# Mutations in a minibinder against a Rhodobacterales glyoxalase-family protein

A site that mixes exposed hydrophobic side chains with acidic residues and open loop backbone poses a chemical problem: a binder must cover the greasy surface without stranding polar groups. The site considered here lay on the strands and loops of a glyoxalase/fosfomycin resistance/dioxygenase domain-containing protein from Rhodobacterales. No binder was made or assayed, and all structures and binding effects were predicted.

Target sequence: MNPTPYLTFQGNCAEALAFYADVFGGRIDMMSKASEMPPDALPGPLPEEKKDWIMHGGIVFDDGALFGSDDIMGGTPPMQGVSIHMDFDTAAEGAAAFERLAEGGEVQMPYQATFWSPGFGTLRDRFGINWMISTNEPLPEA

Starting binder sequence: SLWKELSEKERERIRRNFNKNIERYRELFAKNGILTPEQLERVREILDKGEDPEEFLAEFMPPEFSASFMFSLQRKIERRRQ

In silico complex, binder last:
Amino acid sequence: MNPTPYLTFQGNCAEALAFYADVFGGRIDMMSKASEMPPDALPGPLPEEKKDWIMHGGIVFDDGALFGSDDIMGGTPPMQGVSIHMDFDTAAEGAAAFERLAEGGEVQMPYQATFWSPGFGTLRDRFGINWMISTNEPLPEA
Amino acid sequence: SLWKELSEKERERIRRNFNKNIERYRELFAKNGILTPEQLERVREILDKGEDPEEFLAEFMPPEFSASFMFSLQRKIERRRQ
């Protein structure tokens, strides 16, 4: 059994999940807008500017899923003390994904080869999600 | 330690990669404040003696890089067991 991250956004959940599906080679499983929910299923009155906010969305890939929603009530603090780890089959694939995730974000540890790994890095992306990107590629044989 | 749980082949790959690329690591680690050149030389000595570098790295590398090292070793061990 694997834990499934459930991510909270502030109006850009749809954009974020679509982006992650593209970066990680997944697909959107579902997207339900706040305006499509019965009123009594909402956490409160729905402002007009939030009608297209996502009540629940998800992406799936071969061995996992990411779910998320927009925080209609607001006030959810930034993600802290948690990172989502993603392994790539090759260091080159990990580097490409890292570069895309880092656009508009903040690199915490640059993606690079070290004597213990051909690729590892960490970042906080422009949607406020912390990522740890690694590779399963073995170090070169001597 | 996680280092001791690695196979001899895995430890040898790390040792050989370190020695082959030591000039690159010296520059990279100094640039990013990971280890000083003197500290990196100590790592080389530890590895060449076949000793466990884990305690030295935990003491002198910034916590995020020490965690990266430990996590990477743990992943290698887990993949081998599966």

The helical binder comprised residues 1 to 82; every residue named with a higher number belongs to the target. Each design was built from, and compared with, the best one so far, called the template.

## 1. Positions 13, 29 and 75

With aspartate in place of both Arg13 and Phe29, and lysine in place of Arg75, predicted binding came out far weaker than for the template. In helix 1, Asp13 turned a salt bridge with target Glu141 into a meeting of like charges, and Asp29 lost the ring's packing against Thr114, Phe115 and Trp116. Lys75 in helix 4 kept the bridge to Asp87 but left His85. Any of these could have contributed.

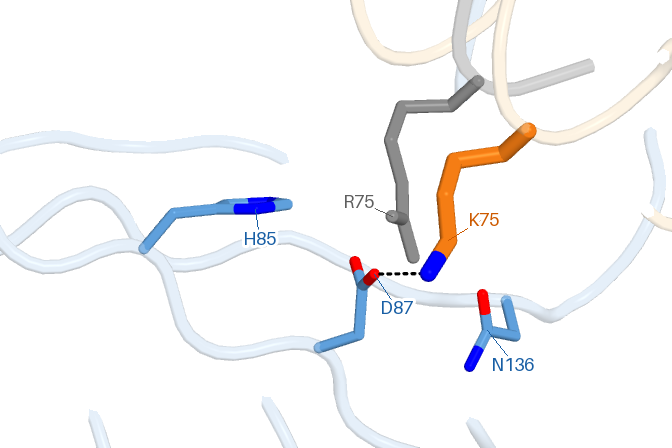
Lysine (orange) in place of Arg75 (gray), with target His85, Asp87 and Asn136 in blue. The close-ups each come from a single predicted structure, whose polar contacts are dashed; the text counts only contacts that most of the models share.

## 2. Positions 13, 28 and 29

In the variant with asparagine in place of Arg13, aspartate in place of Leu28 and leucine in place of Phe29, the modelled hold on the target was weaker. Asn13 exchanged the salt bridge for hydrogen bonds to the backbone of Pro140 and Ala142. Asp28 and Leu29 only grazed Gln112, suggesting that the new bonds could not repay the lost packing.

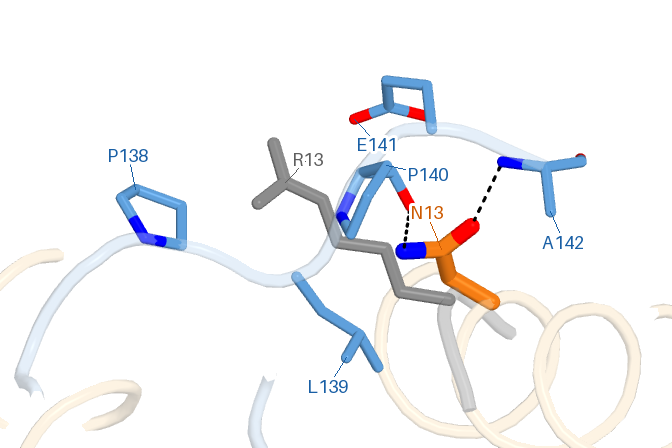
Asparagine in place of Arg13, beside target Pro138 to Ala142.

## 3. Positions 65 and 75

Methionine in place of Phe65 and glutamate in place of Arg75 were evaluated together, and the prediction was strongly unfavorable. These helix 4 positions had contacted Met109 and Asp87, respectively. The variant could not be placed reliably, so repulsion between Glu75 and Asp87 remained a conjecture.

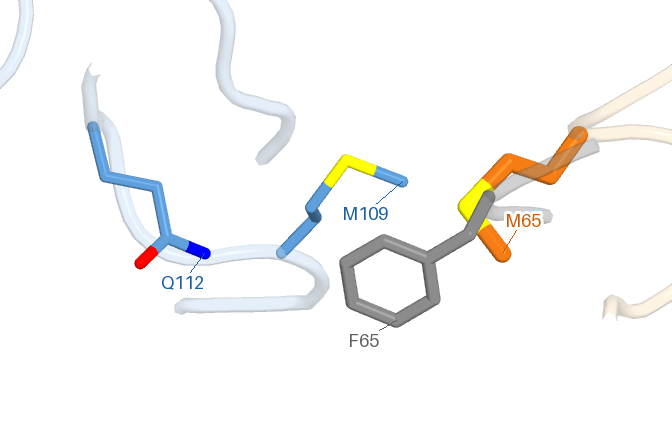
Methionine in place of Phe65, overlaid on the template's pose near target Met109 and Gln112.

## 4. Positions 57 and 71

Given phenylalanine in place of Leu57 and arginine in place of Phe71, predicted binding dropped sharply. Leu57 in helix 3 had touched Phe115, while Phe71 in helix 4 had covered His85, Phe120 and Met132. Crowding or a buried charge might have been responsible, but no dependable structure emerged.

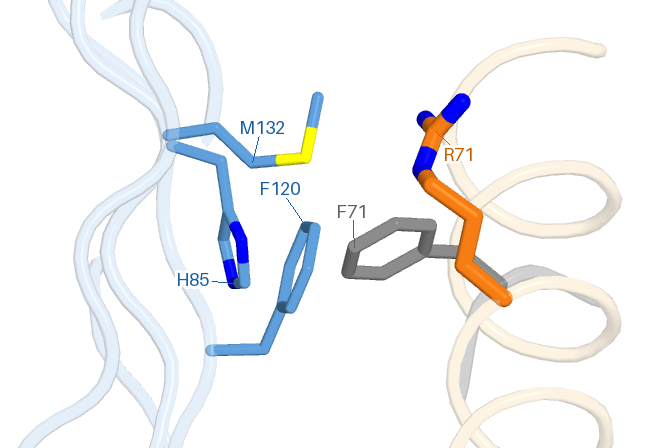
Arginine in place of Phe71, overlaid on the template's pose near target His85, Phe120 and Met132.

## 5. Positions 29 and 72

Following the introduction of methionine in place of both Phe29 and Ser72, the complex was predicted to be far less stable, and its geometry was uncertain. Ser72 in helix 4 had just reached Trp116, Ser117 and Phe120. A longer side chain may have fitted poorly there, compounding the loss of the Phe29 ring.

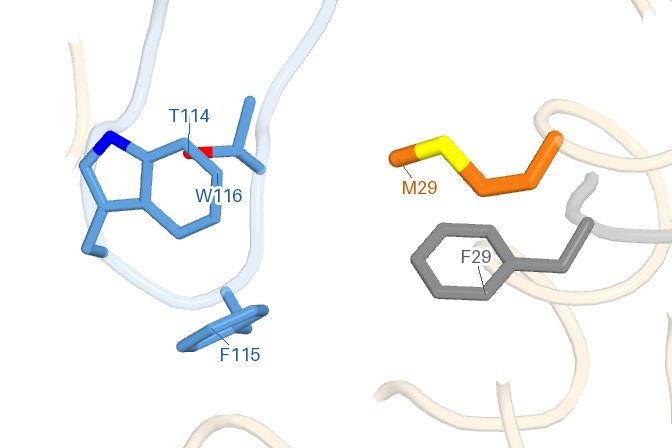
Methionine in place of Phe29, with target Thr114, Phe115 and Trp116.

## 6. Positions 13, 65 and 71

Leucine in place of Arg13, valine in place of Phe65 and methionine in place of Phe71 were jointly predicted to be affinity-enhancing. Leu13 gave up the Glu141 salt bridge and rested against Leu139. Val65 met Trp116, whereas Phe65 had lain on Met109, and Met71 retained only His85. Elsewhere, binder Asn17 reached Phe115, and Asn32 reached Met109 and Pro110.

Smaller nonpolar side chains may have let the helices settle more closely, although no mutation could be credited alone. This design became the template.

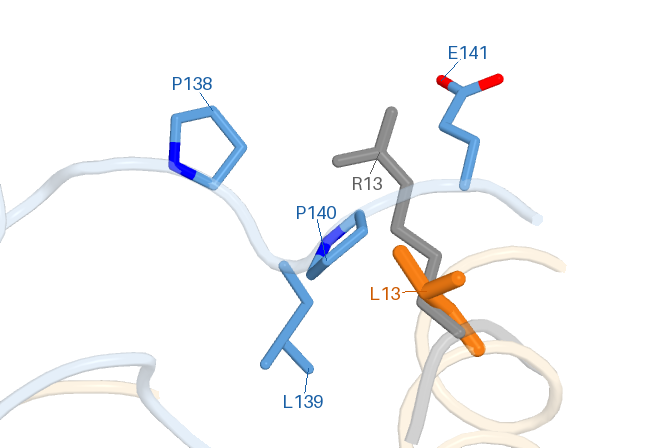
Leucine in place of Arg13, beside target Pro138 to Glu141.

## 7. Positions 13, 25 and 29

With isoleucine in place of Leu13, alanine in place of Tyr25 and tyrosine in place of Phe29, computed binding came out far weaker. Ile13 still touched Leu139, but Ala25 in helix 1 lost both packing and backbone hydrogen bonds at Thr114 and Phe115. Tyr29 bonded to the Phe115 backbone while leaving Thr114 and Trp116. Reduced aromatic cover of this loop was a likely cause.

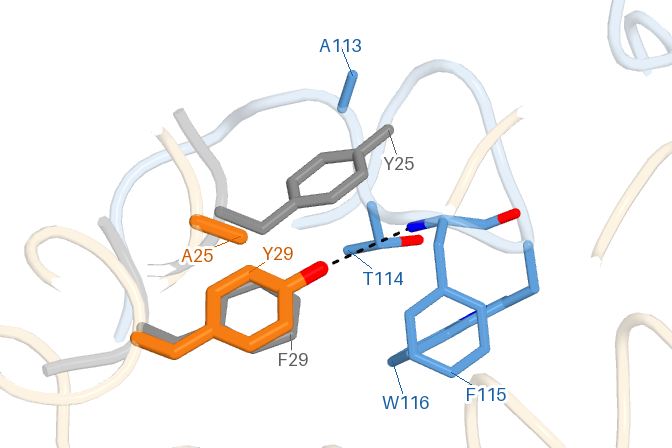
Tyrosine in place of Phe29 and alanine in place of Tyr25, beside target Ala113 to Trp116.

## 8. Positions 9, 34 and 67

In the variant with arginine in place of Lys9, glutamine in place of Ile34 and methionine in place of Ala67, the predicted hold was much weaker. Lys9 had made no lasting contact, Ala67 had brushed Met132, and the loop residue Ile34 had leaned on Met109. A polar amide may suit that methionine poorly, but without a reliable pose the cause stayed open.

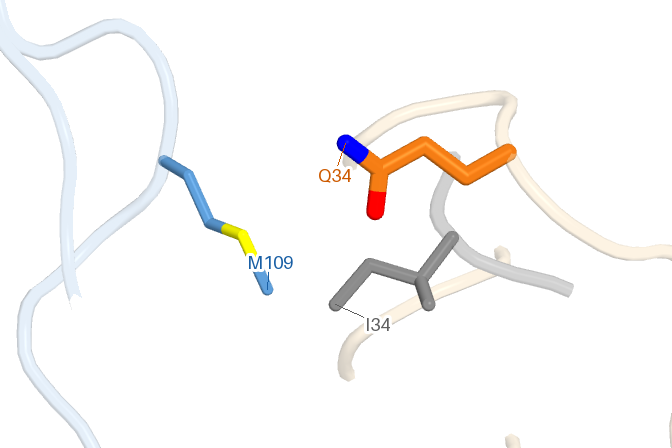
Glutamine in place of Ile34, with target Met109.

## 9. Positions 17 and 24

Serine in place of Asn17 and phenylalanine in place of Arg24, both in helix 1, received an unfavorable prediction. Ser17 still touched Phe115, and Phe24 skimmed Gln112 and Ala113, where arginine had lacked a steady partner. The cost may have been indirect, since binder Leu13 parted from Leu139 and Asn32 from Met109.

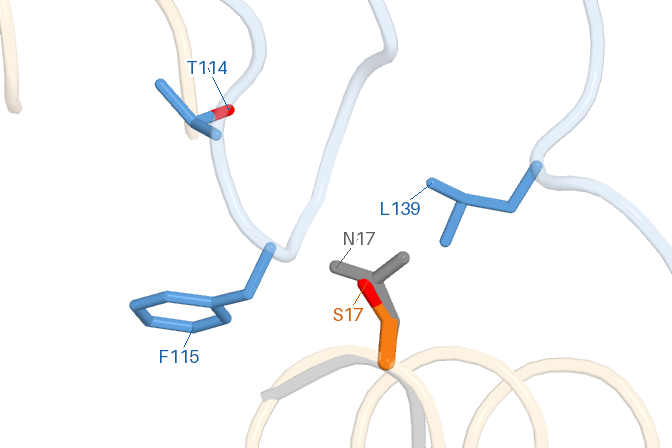
Serine in place of Asn17, with target Thr114, Phe115 and Leu139.

## 10. Positions 24 and 28

Given phenylalanine in place of both Arg24 and Leu28, predicted binding stayed about level. Phe24 lay against Gln112, and Phe28 added Met109 and Pro110 to leucine's contact with Gln112, while binder Asn32 lost Met109. The broader packing brought no evident gain, and the template was kept.

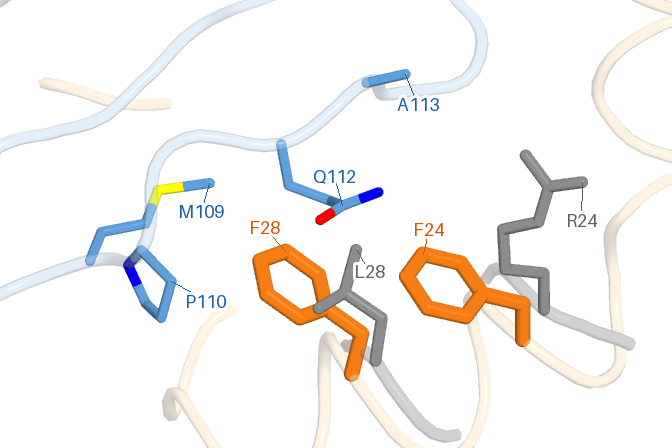
Phenylalanine in place of Leu28 and Arg24, with target Met109, Pro110, Gln112 and Ala113.

## 11. Positions 17 and 25

Once methionine stood in place of Asn17 and asparagine in place of Tyr25, the modelled complex was less stable. Position 17 moved from Phe115 to Glu137, Leu139 and Pro140, and Asn25 found no lasting partner. Binder Asn21 picked up Phe115, apparently without making up for the tyrosine.

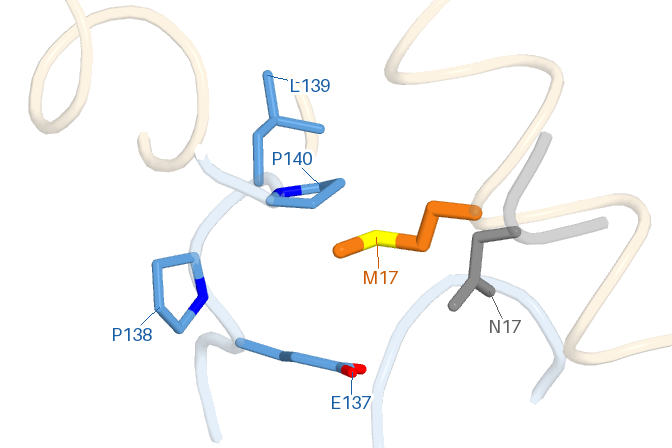
Methionine in place of Asn17, near target Glu137 to Pro140, with the template overlaid on the new pose.

## 12. Positions 69 and 72

Leucine in place of Phe69 and isoleucine in place of Ser72 were together predicted to be affinity-reducing. Both helix 4 residues lay against Trp116, but isoleucine could not reproduce serine's hydrogen bond to its backbone. Bonds from binder Lys76 and Arg79 to the target backbone also disappeared, hinting that the helix had shifted.

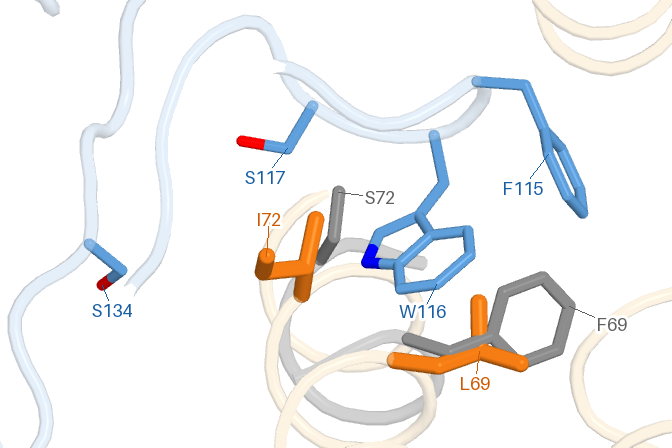
Isoleucine in place of Ser72 and leucine in place of Phe69, with target Phe115, Trp116, Ser117 and Ser134.

## 13. Positions 60 and 76

With histidine in place of Phe60 and methionine in place of Lys76, predicted binding came out stronger. Contacts at the mutated positions did not explain this: neither residue at position 60 in helix 3 engaged the target steadily, and Met76 in helix 4 lost lysine's bond to the Trp116 backbone.

The benefit may have arisen elsewhere, as binder Asn17 gained hydrogen bonds to the backbone of Thr114 and Phe115, and Arg24 to that of Ala113. Both mutations were carried into the template.

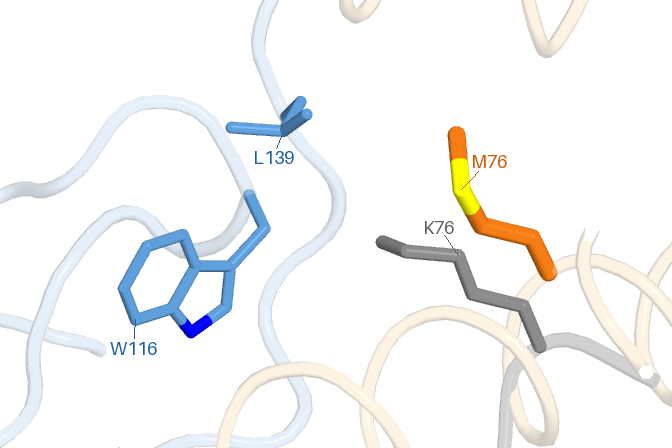
Methionine in place of Lys76, with target Trp116 and Leu139.

## 14. Positions 24, 64 and 79

In the variant with leucine in place of Arg24, methionine in place of Glu64 and asparagine in place of Arg79, the computed hold was weaker. Leu24 lost the Ala113 bond. In helix 4, Met64 stayed against Thr122 and Met132 but lacked the bond to Ser83, and Asn79 fell short of Asn136 and Pro138. The loss of polar links probably accounted for the decline.

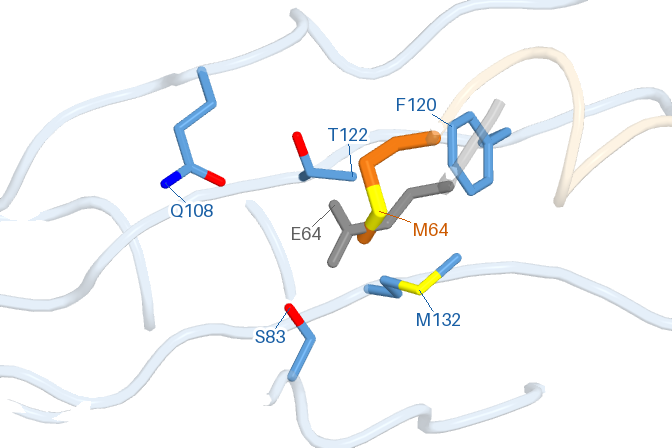
Methionine in place of Glu64, with target Ser83, Gln108, Phe120, Thr122 and Met132.

## 15. Positions 17, 18 and 72

Leucine in place of each of Asn17, Phe18 and Ser72 was evaluated, and the prediction was strongly unfavorable. Leu17 and Leu18 still touched Phe115, and Leu72 touched Trp116, but positions 17 and 72 no longer bonded to the target backbone. Their new packing against Leu139 seemed a poor substitute.

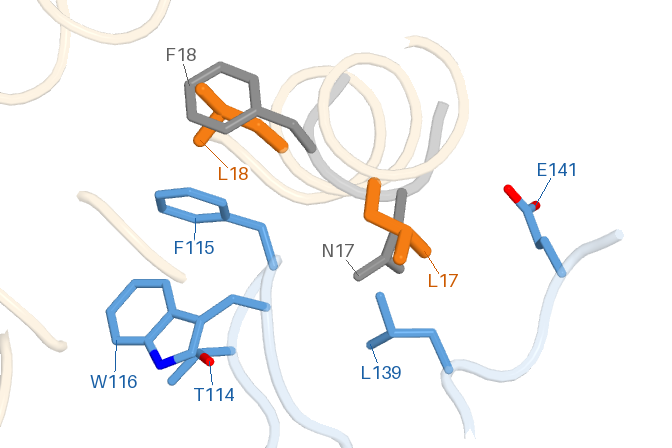
Leucine in place of Asn17 and Phe18, with target Thr114 to Trp116, Leu139 and Glu141.

## 16. Positions 69 and 79

Given tyrosine in place of both Phe69 and Arg79, predicted binding dropped. Tyr69 kept Phe115 and Trp116, whereas Tyr79 kept Pro138 but lost the hydrogen bonds to Asn136. Binder Asn17 also lost its backbone bonds and Phe29 left Phe115, so the disturbance may have spread to helix 1.

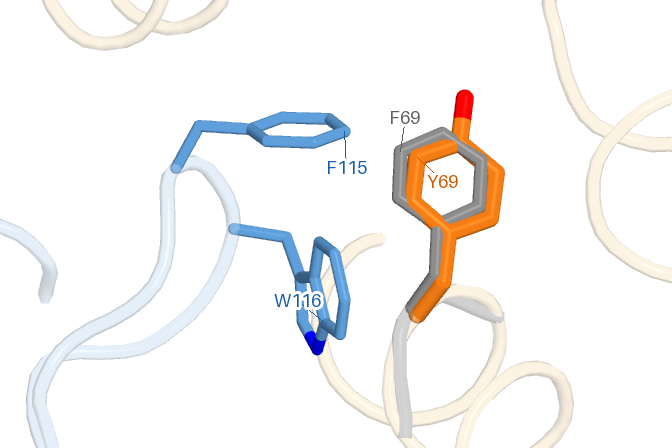
Tyrosine in place of Phe69, with target Phe115 and Trp116.

## 17. Positions 28 and 61

Following the introduction of phenylalanine in place of Leu28 and leucine in place of Met61, the modelled complex was about equally stable. Phe28 again spread over Met109, Pro110 and Gln112, and the loop residue Leu61 preserved the contact with Trp116. Both nonpolar exchanges appeared tolerable, but neither was retained.

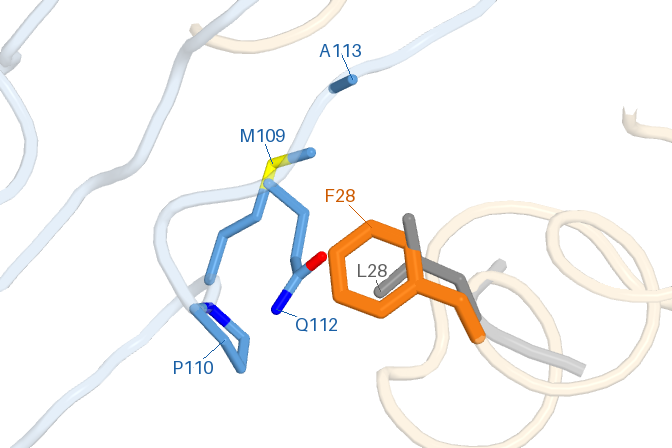
Phenylalanine in place of Leu28, with target Met109, Pro110, Gln112 and Ala113.

## 18. Positions 14, 25 and 72

Methionine in place of Ile14, valine in place of Tyr25 and phenylalanine in place of Ser72 were predicted to be strongly affinity-reducing as a set. Position 14 in helix 1 switched from Phe115 to Trp116, and Val25 scarcely reached Ala113 and Thr114. Phe72 covered Trp116, Ser117, Pro118 and Leu139, which apparently could not offset losing the tyrosine ring and the backbone bonds of positions 25 and 72.

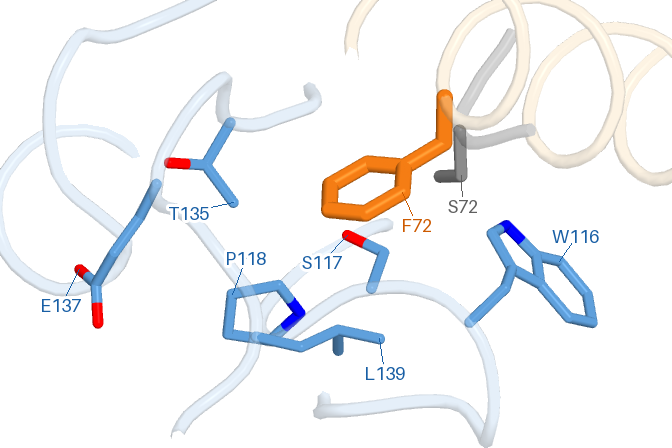
Phenylalanine in place of Ser72, with target Trp116 to Pro118, Thr135, Glu137 and Leu139.

## The resulting binder and the target's preferences

Design 13 was the best overall and was predicted to bind far better than the starting binder. It carried Leu13, Val65 and Met71 from design 6, together with His60 and Met76.

Final sequence: SLWKELSEKERELIRRNFNKNIERYRELFAKNGILTPEQLERVREILDKGEDPEEFLAEHMPPEVSASFMMSLQRMIERRRQ

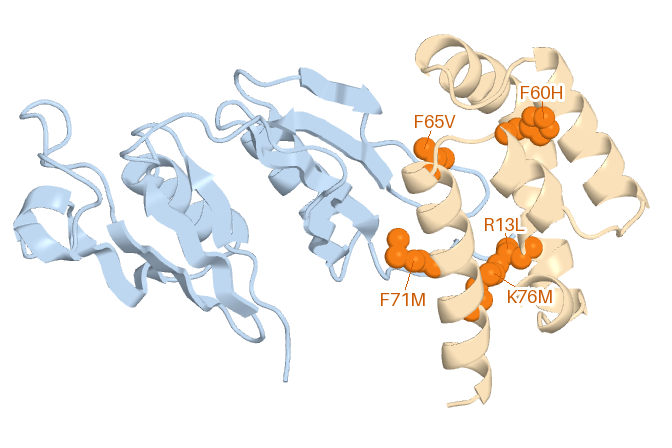
The final complex, with the target pale blue, the binder pale orange and the side chains that differ from the start as orange spheres.

The predictions favored a hydrophobic enclosure around target Phe115 and Trp116, built from binder Ile14, Phe18, Tyr25, Phe29, Leu57, Met61, Val65 and Phe69. They also favored polar partners for that loop's backbone, notably Asn17, Tyr25 and the small Ser72. At the margins, the preferred binder set aliphatic Leu13 and Ile34 against target Leu139 and Met109, and paired Glu64 with Ser83, Arg75 with Asp87 and Arg79 with Asn136. Positions 28 and 61 accepted the nonpolar alternatives tried.

Because mutations always came in groups, these individual roles remained inferences. With that limit, the predictions argued against replacing Tyr25 or Phe29, enlarging Ser72, placing acids near target Asp87 or Glu141, and giving up the hydrogen-bonding side chains of Asn17 or Arg79 for hydrophobic surface.